Designing a minibinder against a bacterial DUF2071 protein

The target is a bacterial DUF2071 domain-containing protein, possibly just one domain of it: MVNYVMDPAVLRPLVPRGVELDLWQGEALVSMVGFLFLDTRVLGVPIPFHRDFEEVNLRFYVRRETPEGWRRGVIFVREIVPRWAIASLARGLYNEPYLACPMRHHLTAGTCEYGWHFAGRWNSLSAEFRGEPVLLGEGSAEEFIFEHYWGYTRLRDGSTAEYQVEHPRWRAWTAENPRLEGDMTALYGAEFAQALGRAPVSAFLAEGSAISVRKGAGVRGGGGGTSNIERPTVSTSSRS

The site centres on a target helix carrying W84, A85, L89 and R91, with R83 just before it. Target loop residues from V42 to H50 add to the surface, as do the strand residues R78, L99, A100 and F118.

The starting binder has 72 residues in four helices: SKMLDILEKKLLKVVKDEDKDYVKDKFKKLKKAKDEGDIEKFIKLMAEYDDELTEKFEKFQEVAPEVLLELQ

This is the structural model for those sequences.
Amino acid sequence: MVNYVMDPAVLRPLVPRGVELDLWQGEALVSMVGFLFLDTRVLGVPIPFHRDFEEVNLRFYVRRETPEGWRRGVIFVREIVPRWAIASLARGLYNEPYLACPMRHHLTAGTCEYGWHFAGRWNSLSAEFRGEPVLLGEGSAEEFIFEHYWGYTRLRDGSTAEYQVEHPRWRAWTAENPRLEGDMTALYGAEFAQALGRAPVSAFLAEGSAISVRKGAGVRGGGGGTSNIERPTVSTSSRS
Amino acid sequence: SKMLDILEKKLLKVVKDEDKDYVKDKFKKLKKAKDEGDIEKFIKLMAEYDDELTEKFEKFQEVAPEVLLELQ
């Protein structure tokens, strides 16, 4: 994950009703995230020929107050996966901005790279890492980012859908030499491209785990409904 | 199903006449599974036909992303 400071004025129009920006030390953050899904299942159904795949996404952080306390979650600006079937199904289930592009990855001992082909070129997100992963320090940017176990999306009727991602706390490596290369304006527009062109404020690689995604009550359309996903979607560690 | 209709239309514009019935049949089966609420069959056909269309038609990898962008 590679993390950048973002102008909150650019993010506010993207925030759906009933949630607000979640700030770390008074600043809004955006993240470029690359990872592998392993042994993926949708509504308990294994996806033949598509169990393992890449994702690269751009996201920012929000929170919602409930009687039980704050729920902290993410809004996706764009999610990139390699297969139109995966993108279409996920768009139907979560109403999120999925895009399908040819993708590749290169994972070695100490290096991770995710690539995607868009607008006539390859783009990449890469970093280096060393040693053993550690639990995150209290008050760190990495801890802030990992505390977001919810997802939010704006529905076509102007309401907000909420879902929960379940996973254990991850250990992480500090990433070295994070690099983001490509045409970010074509993918995300000029304002995001400006922020992504600056030095990142942090970068890390998460260990990863099995995860599951649960629809919130009252969510309409897109799939899942009120039923639990039977088996968790398995993901490996994210490498940003 | 709106996404499926648009994708089918765009793909039919770029495939050879001899392949049009093949494409129409695949999308007919997808829409039928969706309309019947057979979610397991729909998911399996989506995955299977993604592989088949990607392998058979080079243009599919150009058309499918365009449709997803237009609907976002």
């Amino acid at each position: 994950m590679v993390n950048y400071v973002m102008d909150p004025a650019v993010l506010r129009p993207l925030v759906p009703r009933g949630v607000e920006l979640d700030l770390w030390q008074g600043e809004a953050l955006v993240s470029m995230v690359g990872f592998l899904f392993l042994d993926t299942r949708v509504l308990g159904v294994p996806i033949p020929f598509h169990r393992d795949f890449e994702e690269v996404n751009l996201r920012f952080y929000v929170r919602r107050e409930t009687p039980e306390g704050w729920r902290r979650g993410v809004i996706f600006v764009r999610e990139i996966v390699p297969r139109w079937a995966i993108a279409s199904l996920a768009r139907g289930l979560y109403n999120e901005p999925y895009l399908a592009c040819p993708m590749r990855h290169h994972l070695t001992a100490g290096t991770c790279e995710y690539g995607w082909h868009f607008a006539g070129r390859w783009n990449s997100l890469s970093a280096e890492f060393r040693g053993e992963p550690v639990l995150l320090g209290e008050g760190s940017a990495e801890e802030f980012i990992f505390e977001h176990y919810w997802g939010y999306t704006r529905l076509r009727d102007g309401s907000t859908a909420e879902y929960q991602v379940e996973h254990p706390r991850w250990r992480a490596w500090t990433a070295e030499n994070p690099r983001l290369e490509g045409d970010m304006t074509a993918l995300y527009g000029a304002e995001f491209a400006q922020a992504l062109g600056r030095a990142p404020v942090s970068a890390f690689l998460a260990e990863g785990s099995a995860i599951s995604v649960r629809k919130g009550a009252g969510v309409r359309g897109g799939g899942g409904g009120t039923s639990n996903i039977e088996r968790p979607t398995v993901s490996t560690s994210s490498r940003s | 199903s709106k996404m499926l209709d648009i994708l089918e239309k765009k793909l039919l514009k770029v495939v050879k006449d001899e392949d049009k019935d093949y494409v129409k049949d695949k999308f007919k089966k997808l829409k039928k599974a969706k309309d019947e609420g057979d979610i397991e069959k729909f998911i399996k056909l989506m995955a299977e036909y993604d592989d088949e269309l990607t392998e058979k038609f080079e243009k599919f990898q150009e058309v499918a992303p365009e449709v997803l962008l237009e609907l976002q």

All structures and binding outcomes here come from computation, and none has been measured. Mutations are always in the binder, and each variant is built on and compared with the working design, the best so far.

How would M3L, A47H and L68V change the binder's engagement with the target? M3 rests on target W84 and S88, A47 grazes the target loop around P48, and L68 lies against target L99 and A100. Predicted engagement weakens, and no reliable bound arrangement emerges. Histidine may crowd the loop, but its effect cannot be separated from the others.

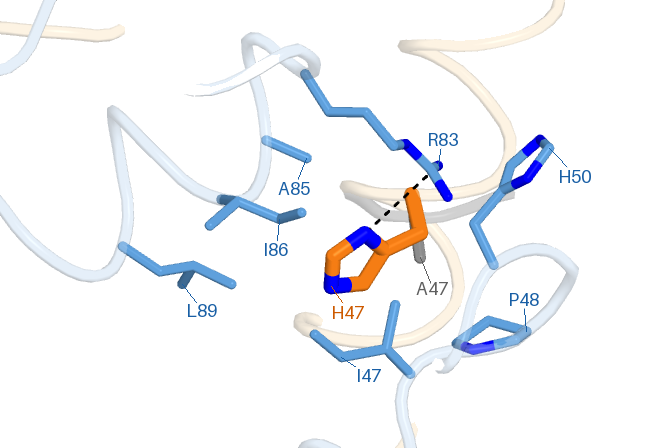
A47H near target I47, P48, H50 and A85, with the old side chain gray, the new one orange and target residues blue. In every panel, a dashed line is a polar contact in that particular model; only those that persist from model to model count as bonds in the text.

What verdict would you give L7M, at a first-helix leucine that touches target W84? Very favourable: predicted binding rises sharply, and this becomes the working design. M7 still touches W84, while binder F27, P65 and L71 gain contacts with target W84, L99 and R91, respectively. Flexible, unbranched methionine may let the helices settle better around the tryptophan.

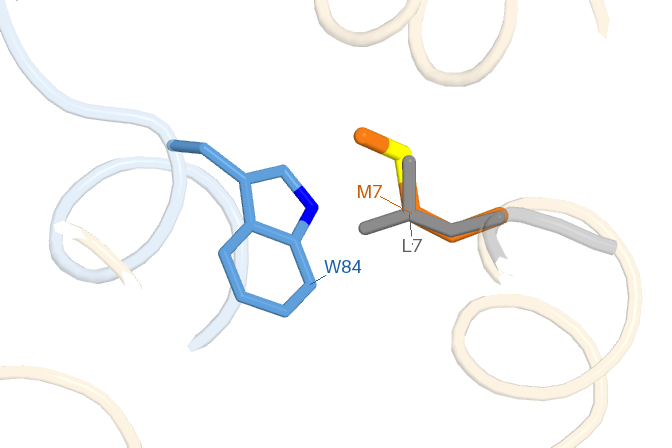
L7M beside target W84.

Would M7H, T54E and P65N hurt the binder's grip? M7 meets target W84, T54 skims target R83, and P65 sits on target L99. Yes, modelled binding weakens. H7 hydrogen-bonds to W84, E54 forms a salt bridge with R83, and N65 bonds to the target A100 backbone, yet binder M3, L4 and F27 all lose W84. The new polar links probably fail to repay that lost nonpolar cover.

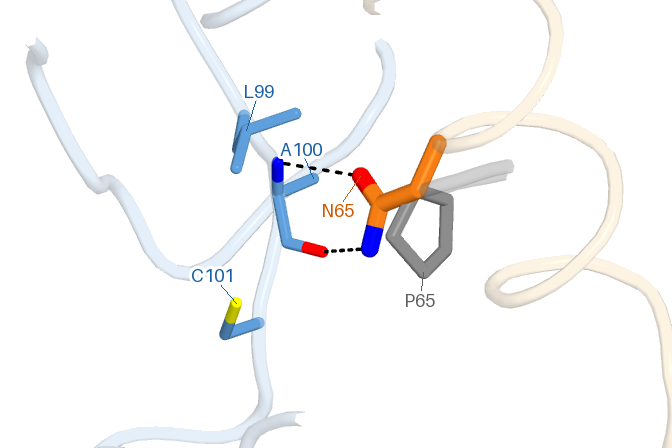
P65N with target L99, A100 and C101.

Should F27Y, L68Y and L71Y together be considered a gain-of-binding variant? F27 touches target W84, L68 covers target L99 and A100, and L71 meets target R91 through packing and a backbone hydrogen bond. No, it loses heavily in predicted binding, with no dependable placement on the target. Three larger, more polar side chains may be too much to accommodate.

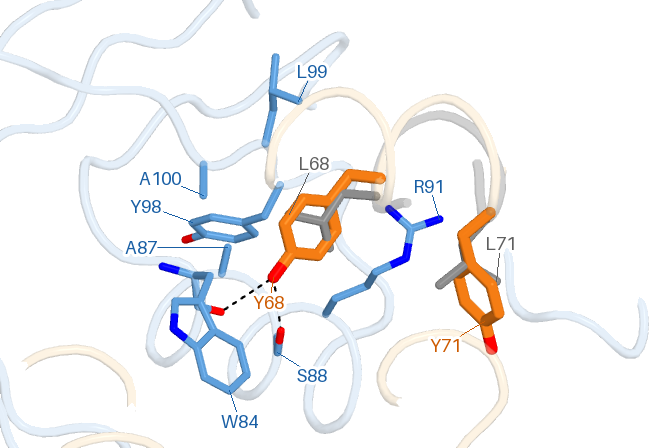
L68Y and L71Y among target W84, R91, L99 and A100.

How would I43V, D50H and Q72N change engagement? I43 contacts target V42, V45 and L89. D50 pairs with target R83 and hydrogen-bonds to the backbone of target W84 and A85, while Q72 bonds to target R78 and the Y98 backbone. Computed engagement weakens greatly, leaving the complex uncertain. Aspartate suits the exposed backbone amides at the start of a helix, so its loss is a plausible cause, though not an isolated one.

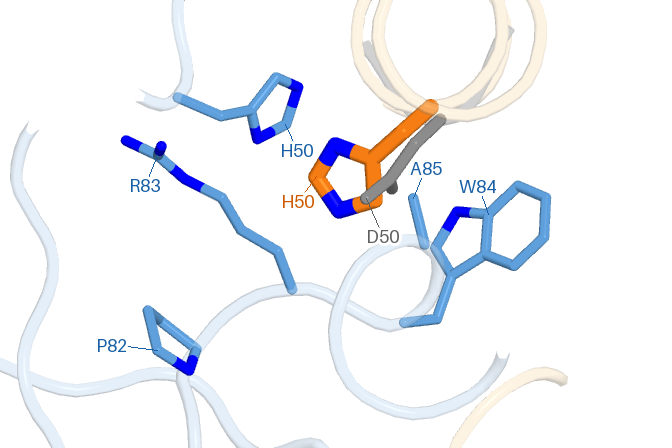
D50H beside target H50, R83, W84 and A85.

What verdict would you give A64L, where a fourth-helix alanine lies against target W84? Strongly unfavourable: predicted binding falls a long way, and the binder finds no convincing position. The likely reason is that the space beside the tryptophan admits a methyl group but not leucine.

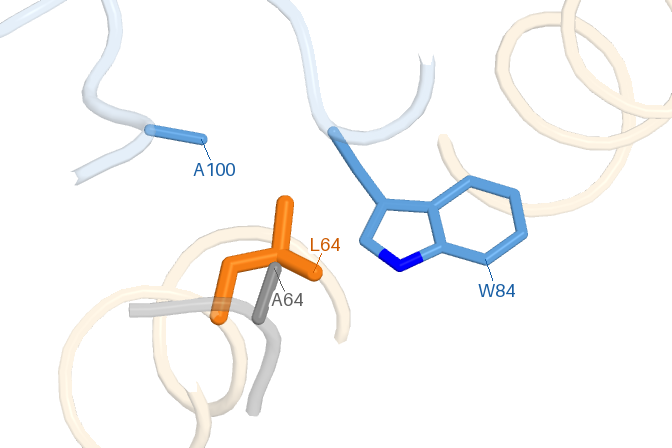
A64L with target W84 and A100.

Would P65W and L68F hurt the grip? Both original residues touch target L99, and L68 also reaches target A100. Yes, binding is expected to weaken. W65 bonds to the target P82 backbone and lies along target A100 to P102, while F68 adds target A87 and R91. However, binder M3 leaves target W84 and S88, and binder K44 leaves target P48. The large rings may shift the binder away from useful contacts.

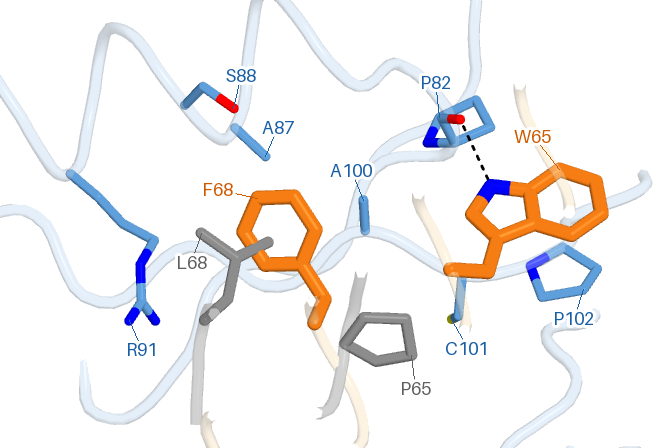
P65W and L68F among target P82, A87, R91, A100 and P102.

Should I6L, A47P and T54V count as a gain of binding? I6 has no steady target contact, A47 brushes target I47, P48, H50 and A85, and T54 only just reaches target R83. No, the predicted loss is large, and no trustworthy complex forms in the model. Proline may disrupt the third helix, which carries binder D50, although the other mutations could contribute.

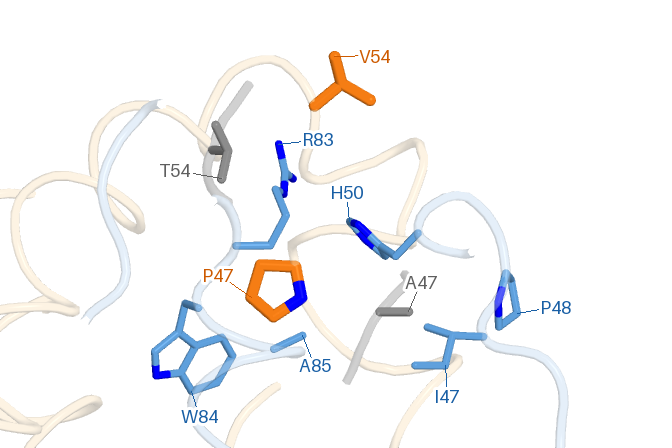
A47P and T54V, overlaid on the earlier design's pose, near target P48, H50, R83 and A85.

How would M3V alone change engagement, given that M3 rests on target W84 and S88? It weakens predicted engagement. V3 makes only glancing contact with target W84, S88 and R91, suggesting that this short, branched side chain lacks the necessary reach.

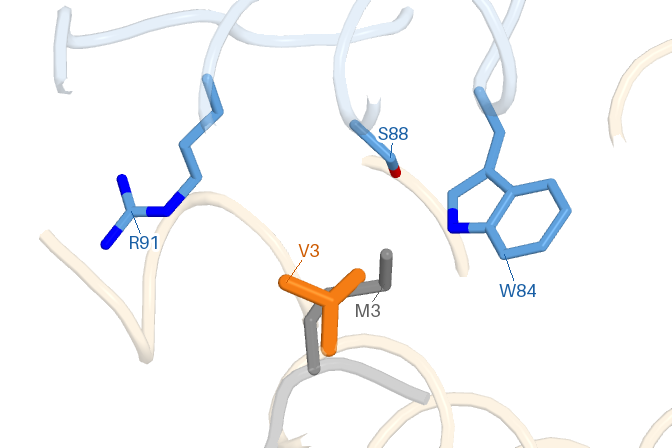
M3V with target W84, S88 and R91.

What verdict would you give L30M, L69A and Q72K? L30 grazes target W84, L69 covers target L99 and F118, and Q72 engages target R78, P97 and Y98. Very unfavourable: modelled binding drops steeply. M30 still only grazes W84, A69 scarcely reaches L99, and K72 loses the glutamine's hydrogen bonds. The bridge from binder D50 to target R83 also disappears. Loosening the binder's C-terminal end probably explains part of the loss.

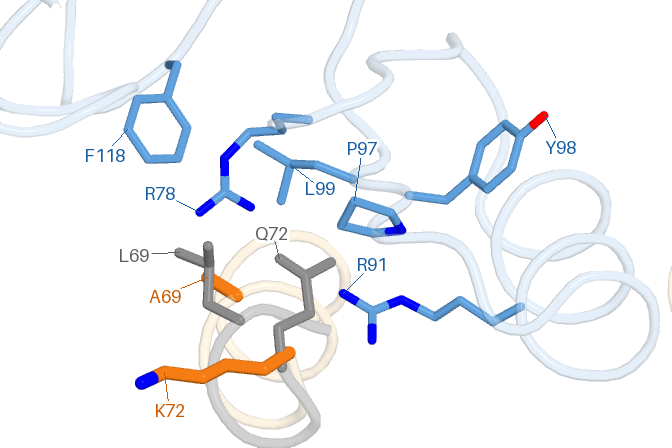
L69A and Q72K near target R78, R91, Y98, L99 and F118.

Would D51E and V67A hurt the grip? D51 hydrogen-bonds to target H50 and pairs with target R83, whereas V67 has no consistent target partner. No, they improve the predicted grip, and both join L7M in the working design. E51 keeps the salt bridge but gives up H50, A67 stays off the interface, and binder L68 gains target W84 and A87. A longer acid or a smaller neighbour for L68 might ease the fit, but the contacts do not settle which matters.

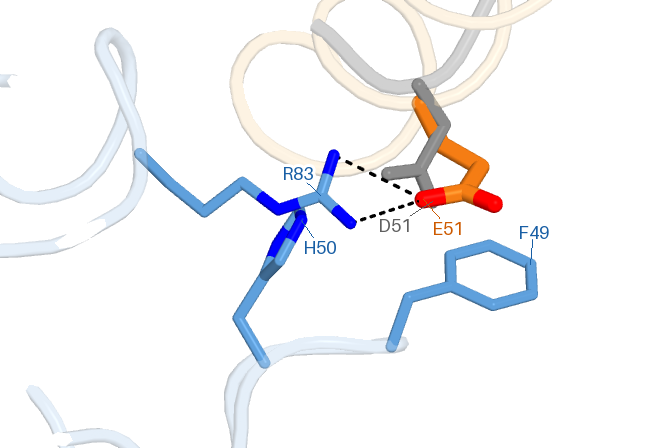
D51E beside target F49, H50 and R83.

Should K44I, D50I and P65N be considered a gain-of-binding variant? K44 touches target P48, D50 holds target R83 and the backbone after it, and P65 meets target L99 and F118. No, computed binding is far poorer, with no clear docking position. Isoleucine can supply neither aspartate's charge nor its hydrogen bonds, making D50I the leading suspect.

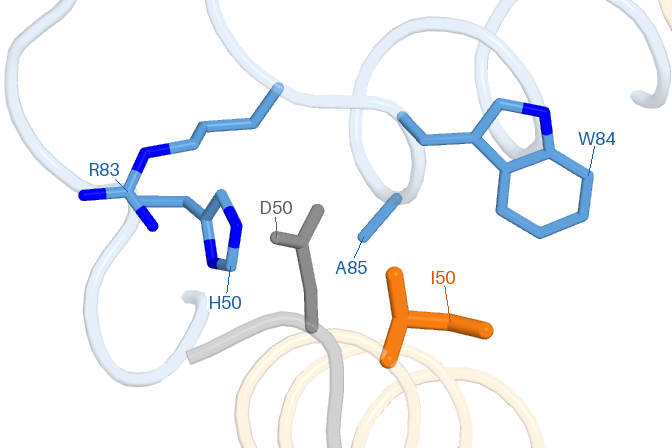
D50I with target H50, R83, W84 and A85.

How would D50Y and P65M change engagement, starting from those same contacts around target R83 and L99? They greatly weaken it in the prediction, and the bound geometry is unresolved. Tyrosine is uncharged and probably too bulky to cap the target helix, though methionine may share the blame.

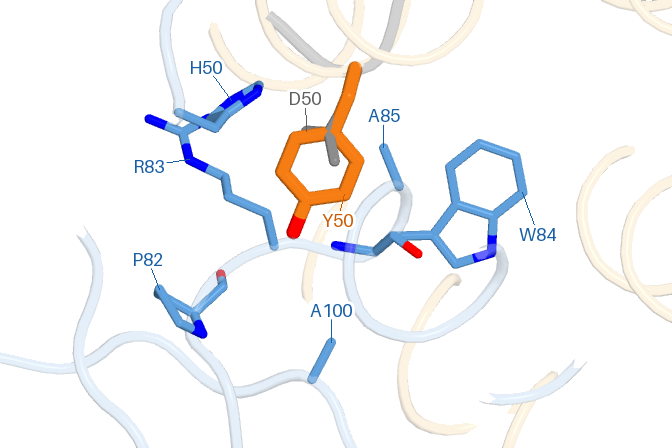
D50Y, overlaid on the earlier design's pose, near target H50, R83, W84 and A85.

What verdict would you give K44F, P65T and L68D? K44 lies on target P48, P65 on target L99 and F118, and L68 on target W84, A87, L99 and A100. Favourable: predicted binding goes up, and all three enter the working design. F44 and T65 retain their positions' partners, T65 and D68 both hydrogen-bond to the target A100 backbone, and D68 forms a salt bridge with target R91. Small polar residues plausibly suit this exposed backbone and nearby positive charge, but the credit belongs to the set.

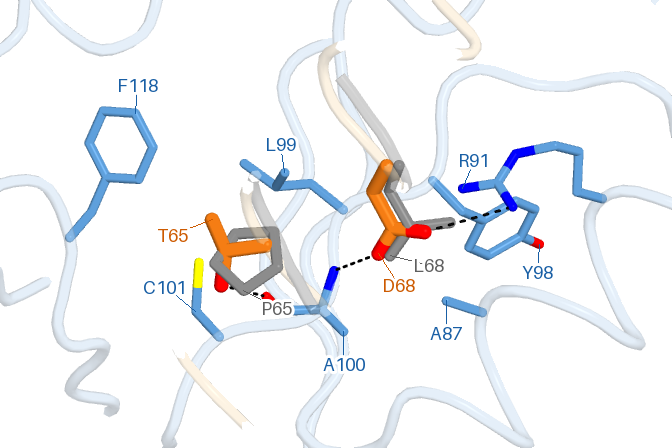
P65T and L68D among target R91, L99, A100 and F118.

Would I43K hurt the grip, with I43 now touching target V42 and L89? Yes, modelled binding weakens severely. K43 reaches target L43, V45 and L89, but binder D50 loses target R83 and binder T65 loses target L99. A charge in this greasy patch is probably costly and may unsettle the wider interface.

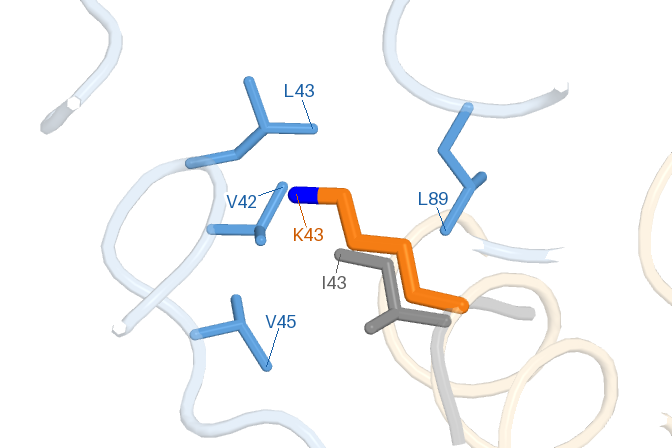
I43K beside target V42, L43, V45 and L89.

Should D68I be considered a gain-of-binding variant? D68 pairs with target R91, touches target L99 and bonds to the target A100 backbone. No, it loses a great deal of predicted binding. I68 contacts target W84, R91, L99 and A100 but makes neither polar link. This single mutation suggests that those links are worth more here than extra nonpolar contact.

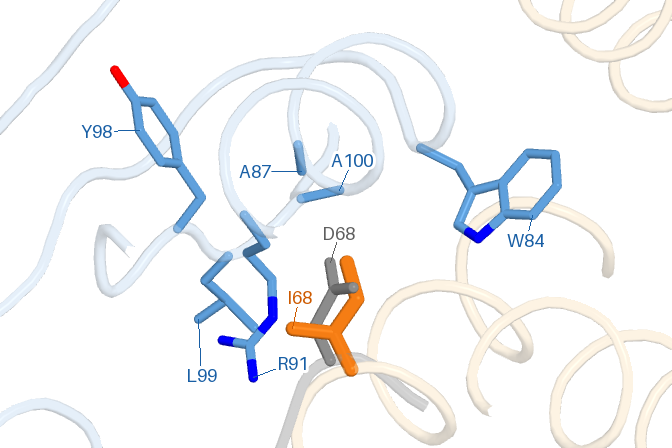
D68I with target W84, R91, L99 and A100.

The best design overall carries L7M, K44F, D51E, P65T, V67A and L68D. Its interface is modelled with confidence, and it is predicted to bind far better than the starting design: SKMLDIMEKKLLKVVKDEDKDYVKDKFKKLKKAKDEGDIEKFIFLMAEYDEELTEKFEKFQEVATEADLELQ

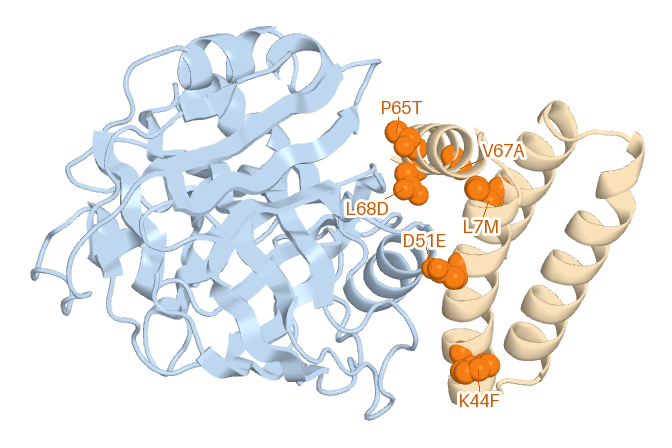
The whole final complex, with the target pale blue, the binder pale orange and the side chains that differ from the start as orange spheres.

The predictions favour a closely fitted nonpolar pocket around target W84, built from binder M3, L4, M7, F27, L30, M46, F60 and A64. Single mutations support methionine over valine at 3, methionine over leucine at 7, and alanine over leucine at 64. They also favour nonpolar isoleucine over lysine at binder position 43, facing target V42 and L89.

Around that pocket, the predictions favour acids opposite arginines: binder D50 and E51 for target R83, and binder D68 for target R91. Binder D50, T65, D68 and Q72 also hydrogen-bond to the target backbone, while binder L69 covers target L99 and F118. On evidence from combined mutations only, they argue against replacing D50 or Q72, trimming L69, putting proline in the third helix, or placing aromatic rings at binder positions 65, 68 and 71.